The target is the archaeal prefoldin subunit alpha: MEEKNQDQEKYLQLQILTQQIQYYQENIQVIEQNQIELQNLKNSLDEFKKIEKNKKILVPLGQNIFSKATLENSEDVIMGVGSSILIKKTLEEAKESIKKQEEELNVVFKQLQEEMQKTYSKFEELQKDS

The starting nanobody, numbered sequentially along its chain, is: QVQLQESGGGLVQPGGSLRLSCAASGFVPLIINLRWYRQAPGEEREFVAFIDRYDGATNYADSVKGRFTISRDNGKNTLYLQMNSLKPEDTAVYFCVAEGRRGRQSWGQGTQVTVSS

In silico complex, binder last:
């Protein structure tokens, strides 16, 4: 009787640890995707900066159909920050914001990896007692 | 997952002031902006104020410019809305909204503001 109760309690603890490990794995994947997106954005801003003022460019309309446009300048961008809100930023302001975001994401990434390793170690230790 | 909790609503007289707060918890580092919306009875949700989490840039609806001030506490993940010179037209449920890089929005439950004599 008491042995069955301890086995049930141990099984529940293993389930909790498994859910925690899955939680960390999912969040680590989200952070990694955001880090990739930030790196791509930085690269795009660096390429955008190189475009000459009043450069004639092609604007895609879809399915290999384009319209002509003239780029006023490459000194600032307009950021959508909600479906109806547009904010003008200089490239320097945008890059500084991206740098701050990367730094925060890197800290959180390391914290999540450490917590996942601790939880995994607890899982392995508890499983050995079976 | 980000969780948002609004507070500070209540009943005030026209010309009065209220300060709303929104506490954010959970996976906050993915948030890139914070906003206030409001919804009057029988109407659609209306944008009120915006603040960029990282550079502090702000934006306001024309109907509240000069009367409302959005701010945040960098260390506490808390969003504020200082509402001055309140009018009966400001009567609504006020919602705090967080948005991440992929456009995922998290909404609070709202806090009621009633401006009435």
């Amino acid at each position: 009787m008491e042995e069955k109760n301890q086995d049930q309690e141990k099984y529940l603890q293993l389930q909790i640890l498994t859910q925690q490990i899955q939680y960390y794995q999912e969040n680590i994947q989200v952070i990694e995707q955001n880090q990739i997106e930030l790196q791509n954005l930085k690269n795009s801003l660096d390429e955008f900066k190189k475009i000459e003022k009043n450069k004639k460019i092609l604007v895609p309309l879809g399915q290999n159909i384009f319209s002509k446009a003239t780029l006023e300048n490459s000194e600032d961008v307009i950021m959508g920050v909600g479906s109806s809100i547009l904010i003008k930023k200089t490239l320097e302001e945008a890059k500084e914001s991206i740098k701050k975001q990367e730094e925060e994401l890197n800290v959180v990434f390391k914290q999540l990896q450490e917590e996942m390793q601790k939880t995994y170690s607890k899982f392995e230790e508890l499983q050995k007692d079976s | 997952q980000v969780q948002l909790q609004e507070s500070g609503g209540g009943l005030v007289q026209p010309g009065g002031s209220l300060r709303l707060s929104c506490a954010a918890s959970g996976f906050v580092p993915l948030i890139i902006n914070l906003r206030w919306y409001r919804q009057a009875p029988g109407e659609e949700r209306e944008f009120v104020a915006f603040i960029d989490r990282y550079d502090g840039a702000t934006n306001y609806a024309d109907s509240v410019k000069g009367r409302f001030t959005i701010s945040r506490d960098n260390g506490k993940n808390t969003l504020y809305l200082q509402m001055n010179s309140l009018k009966p037209e400001d009567t609504a449920v006020y919602f705090c909204v967080a948005e991440g890089r992929r456009g995922r929005q998290s909404w609070g439950q709202g806090t009621q503001v009633t401006v009435s004599s």

All structures and binding effects described here come from computation rather than experiment.

The first candidate changes N to E at position 59, E to D at position 99 and R to F at position 102. N59 rests on target I85, E99 grazes target V81 and G82, and R102 forms a salt bridge with target E37. Together the edits are predicted to impair binding, and the model cannot place the nanobody reliably. Phenylalanine cannot pair with E37, which may contribute.

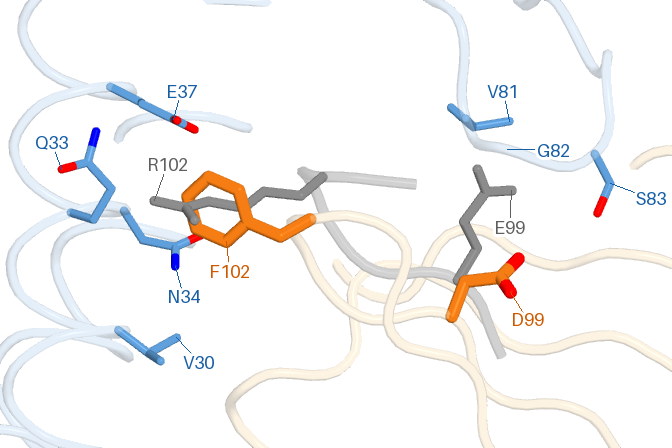
R to F at 102 and E to D at 99 near target E37, V81 and G82, with old side chains gray, new ones orange and target residues blue. Throughout, dashed lines are the polar contacts of just the one model drawn; only those that persist from model to model count as bonds in the text.

Next come N to Q at position 33, F to A at position 50 and R to I at position 53. On the target, N33 hydrogen-bonds to the V81 backbone, F50 covers V81 and I87, and R53 pairs with E104. Predicted affinity decreases, and the pose becomes uncertain. Giving up both an aromatic ring and a charge pair is a plausible cause.

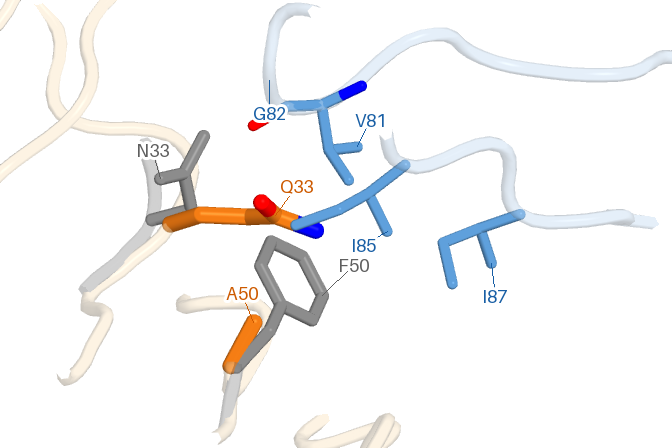
F to A at 50 and N to Q at 33, overlaid on the earlier pose beside target V81, I85 and I87.

Another candidate combines L to F at position 30, which touches target I31, with R to Y at position 102, the partner of target E37. The result is a predicted loss, without a dependable pose. The ring at 30 may be too bulky, and tyrosine cannot supply arginine's charge.

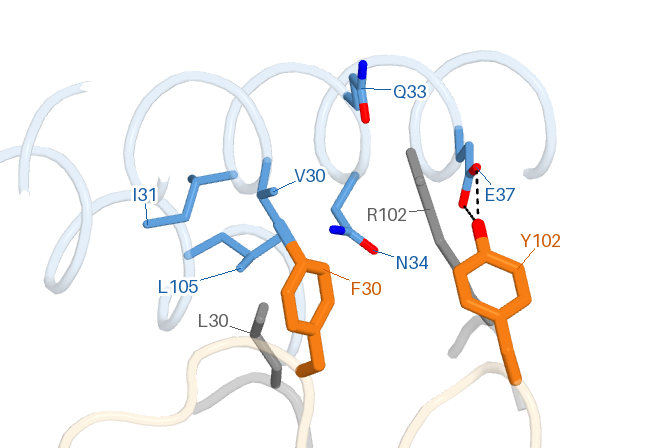
L to F at 30 and R to Y at 102 near target I31, N34 and E37.

L to R at position 30 is then paired with Y to D at position 54. L30 lies against target I31, while Y54 leans on target K100 and Q101 and hydrogen-bonds to E104. This candidate is expected to be a weaker binder, and its placement is unclear. Arginine brings charge to a hydrophobic contact, and aspartate may repel E104.

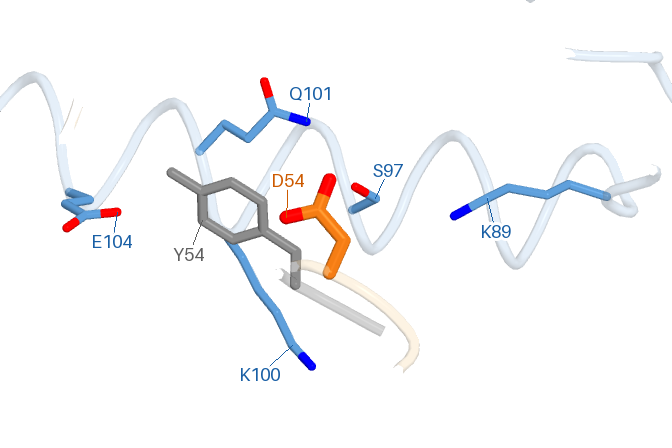
Y to D at 54, overlaid on the earlier pose near target K100, Q101 and E104.

The edits I to L at position 32 and Y to W at position 54 alter a glancing contact with target Q101 and the tyrosine that engages target K100, Q101 and E104. They are computed to be unfavorable, with no trustworthy complex. Tryptophan is still aromatic but lacks the hydroxyl, so size or hydrogen-bond geometry could matter.

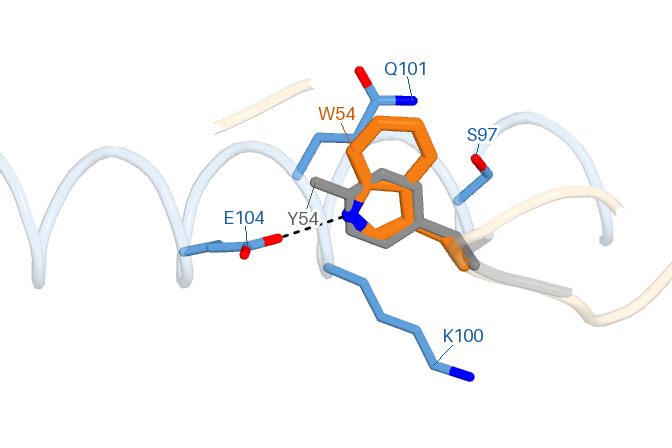
Y to W at 54 beside target K100, Q101 and E104.

The next candidate has I to P at position 32, D to P at position 52 and D to S at position 55. I32 only brushes target Q101, but both CDR2 aspartates form salt bridges with target K89. Predicted affinity falls, and no clear pose emerges. K89 is left without these acidic partners, and the prolines may distort the loops.

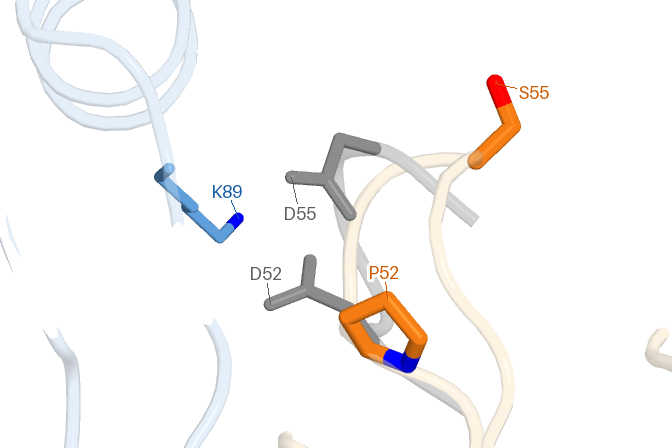
D to S at 55 and D to P at 52, overlaid on the earlier pose by target K89.

D to Y at position 52 and Y to S at position 54 replace a partner of target K89 and the ring lying on target K100 and Q101. The pair is predicted to impair binding, leaving the docking in doubt. A ring at 52 apparently cannot compensate for the lost charge and the lost packing at 54.

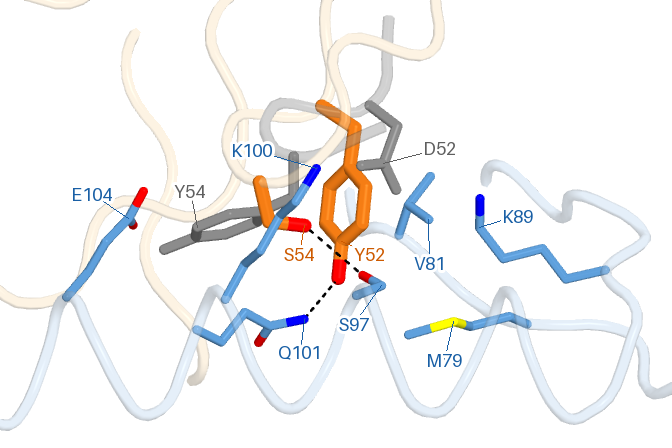
Y to S at 54 and D to Y at 52 near target K89, K100, Q101 and E104.

With D to W at position 52 and D to Y at position 55, both salt-bridge partners of target K89 become aromatic. Again there is a predicted loss and no settled pose. Large neutral rings probably suit this lysine less well than carboxylates do.

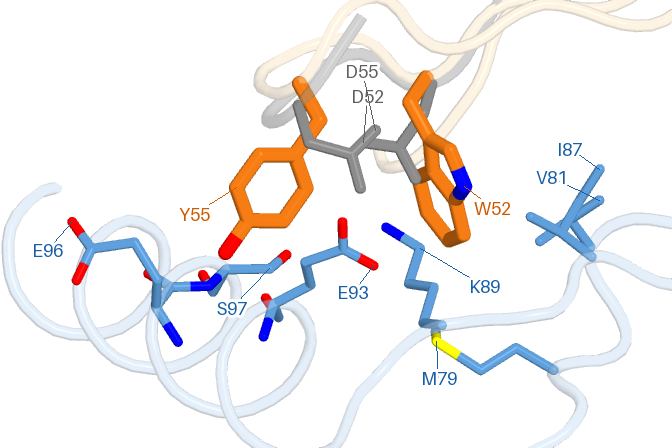
D to W at 52 and D to Y at 55, overlaid on the earlier pose around target K89.

In CDR1, a candidate changes F to L at position 27 and P to A at position 29. F27 contacts target N27, I31, V108 and L112, and P29 sits on target E104 and V108. Predicted affinity increases sharply, and this becomes the current lead. L27 now meets target N27 and V30, and A29 touches E104. Binder Q1 picks up target V30, binder L30 reaches target N34, and binder R104 takes over the E37 salt bridge from R102. Smaller side chains and release of the proline's constraint may let the loop settle better against the helices, though the two effects cannot be separated.

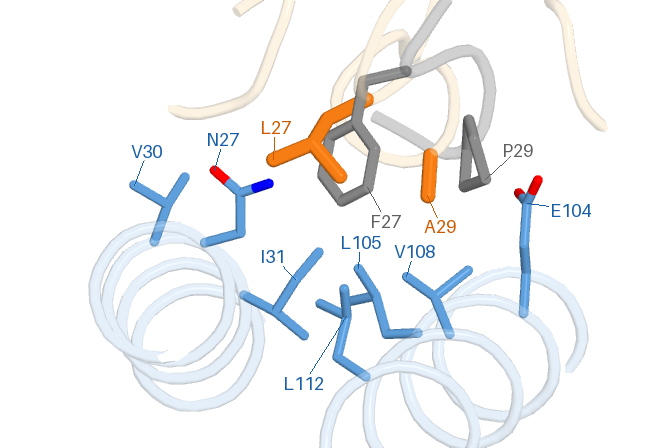
F to L at 27 and P to A at 29 against target N27, V30, I31, E104 and V108.

On this background come R to S at position 53, D to A at position 55 and R to Q at position 101. R53 pairs with target E104 and D55 with target K89, while R101 hydrogen-bonds to target N34 and Q101 and touches L105. The predicted loss is large, and the pose is no longer reliable. Removing so many polar anchors at once is the likely explanation.

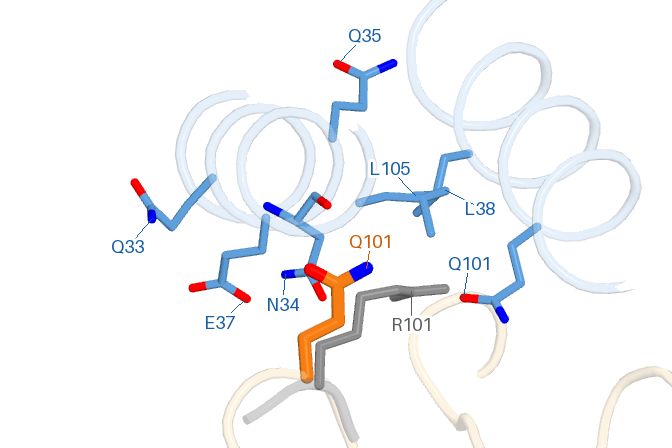
R to Q at 101, overlaid on the earlier pose near target N34, Q101 and L105.

The following candidate carries L to I at position 30 and D to G at position 52. In the current lead, L30 lies on target V30 and N34, and D52 merely skims target M79 and K89. It is expected to be a much weaker binder, with an uncertain pose. The contacts hardly explain so large an effect, but β-branching at 30 or flexibility at 52 might change loop shape.

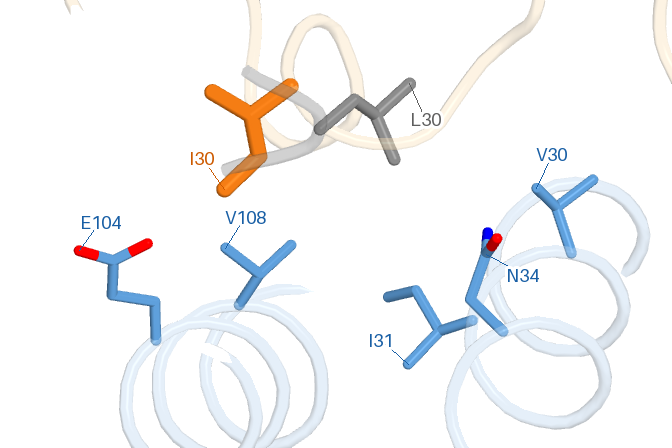
L to I at 30 beside target V30, I31 and N34.

L to F at position 30 returns, now with D to E at position 55 and N to V at position 59. L30 contacts target V30 and N34, D55 pairs with target K89, and N59 lightly touches target I85 and I87. The combination is computed to be strongly unfavorable and yields no convincing placement. Since the charge at 55 is preserved, the trouble may lie in side-chain length or shape.

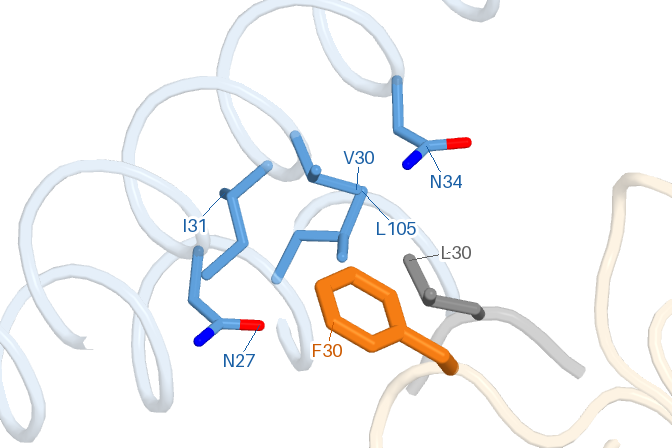
L to F at 30 near target V30, I31 and N34.

Another candidate brings V to T at position 28, F to W at position 50 and R to K at position 53. V28 has no lasting target contact, F50 covers target V81 and I87, and R53 pairs with target E104. These edits are predicted to improve binding and are carried forward. W50 extends the packing to target M79, K53 keeps the salt bridge, and T28 just reaches E104. Binder Q1 slips off target V30, and Y54 loses packing against E104. Broader coverage of the hydrophobic strands may explain the gain, but tryptophan is not tested alone.

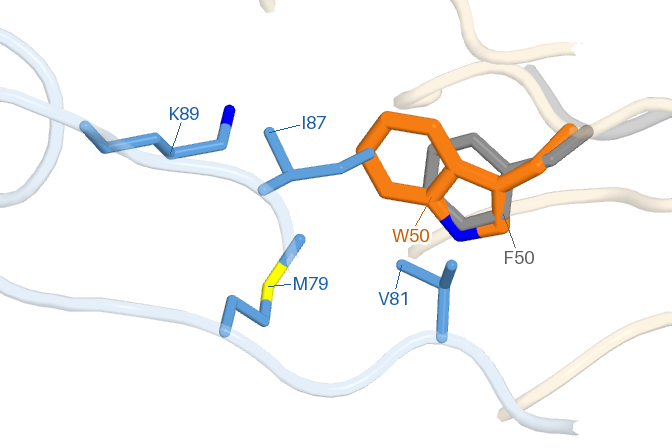
F to W at 50 over target M79, V81 and I87.

Then come N to S at position 33, A to S at position 57 and Q to E at position 105. A57 grazes target K89, and the other two make no persistent contact in the current lead. A predicted gain makes this the new lead. S57 hydrogen-bonds to K89, and framework Y37 gains a hydrogen bond to the backbone of target S83. The added polar contacts could account for it, although S33 and E105, still without steady contacts, may act indirectly.

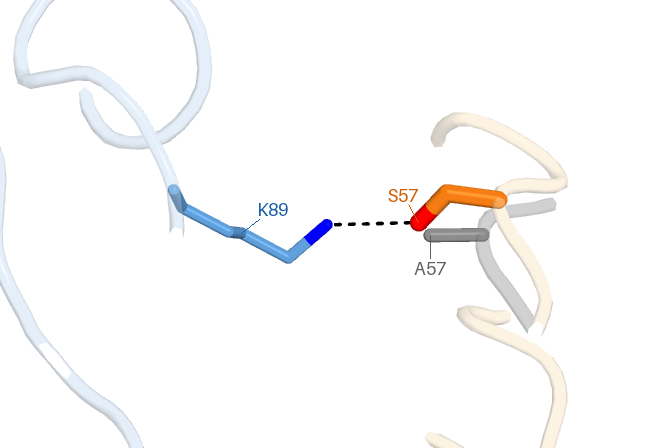
A to S at 57 next to target K89.

The next edits are L to Q at position 30, R to T at position 35 and D to Y at position 55. L30 rests on target V30 and N34, R35 hydrogen-bonds to the target V81 backbone, and D55 pairs with target K89. Predicted affinity decreases steeply. Q30 retains only V30, T35 scarcely reaches V81, and Y55 lies against target E93 and E96 instead. Binder Y37 also loses its bond to target S83. The new packing seems a poor exchange for the salt bridge and backbone hydrogen bonds.

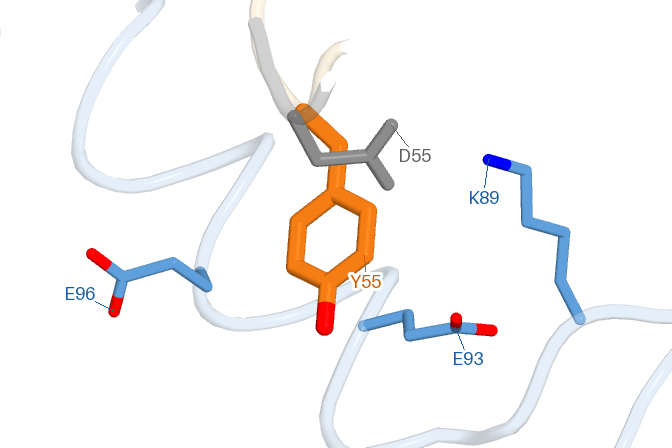
D to Y at 55 near target K89, E93 and E96.

W to I at position 50 and S to Q at position 57 replace the ring covering target M79, V81 and I87 and the serine bonded to target K89. This candidate is expected to be a weaker binder than the current lead. I50 no longer reaches M79, and Q57 touches I87 instead of bonding to K89. Binder Y37 loses the target S83 backbone, and binder N59 leaves I87. Both the smaller hydrophobic surface and the missing hydrogen bonds probably contribute.

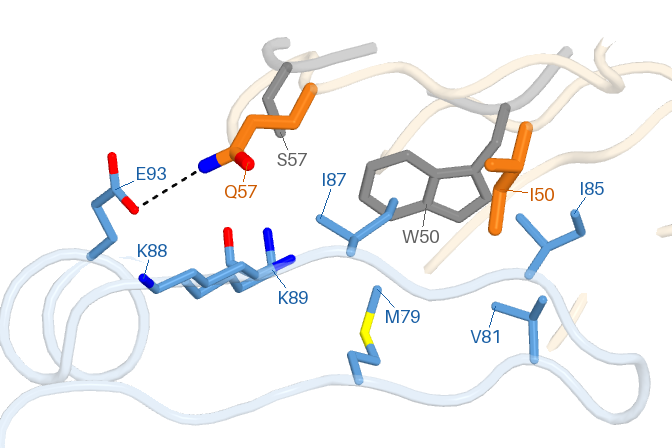
W to I at 50 and S to Q at 57 near target M79, V81, I87 and K89.

The best design overall carries L27, T28, A29, S33, W50, K53, S57 and E105. Its modelled interface is confident, and it is predicted to bind much more strongly than the starting nanobody: QVQLQESGGGLVQPGGSLRLSCAASGLTALIISLRWYRQAPGEEREFVAWIDKYDGSTNYADSVKGRFTISRDNGKNTLYLQMNSLKPEDTAVYFCVAEGRRGRESWGQGTQVTVSS

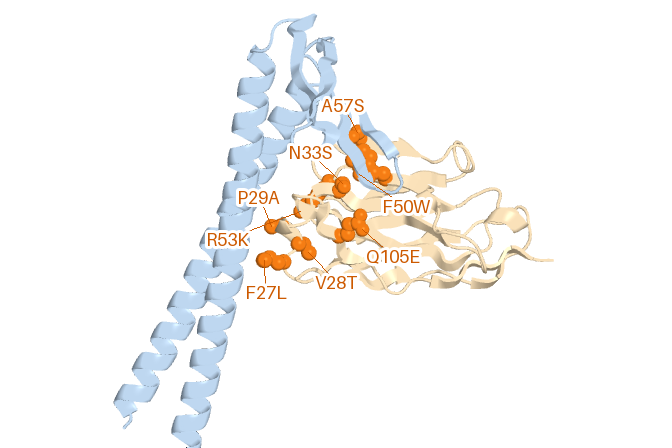
The final complex, with the target pale blue, the binder pale orange and side chains that differ from the start as orange spheres.

The predictions favor a binder that spans the target's helices and strands, though edits always come in groups, so individual preferences are inferences. On the helices, target N27, V30, I31 and V108 suit modest aliphatic side chains, supplied by binder L27, A29 and L30. Target E104 and E37 call for positive partners, here K53 and R104. Binder Y54 covers target K100 and Q101 while bonding to E104, and binder R101 bonds to target N34 and Q101.

On the strands, target M79, V81, I85 and I87 favor broad aromatic cover from binder W50 and F47. Binder R35 and Y37 hydrogen-bond to the backbone at target V81 and S83, and target K89 is best met by short acidic or hydroxyl-bearing side chains, namely D52, D55 and S57.

The predictions argue against shrinking the ring at binder position 50, stripping charge from the salt bridges, and replacing L30, D52, Y54 or D55, since every candidate that alters one of these, even conservatively, shows a predicted loss.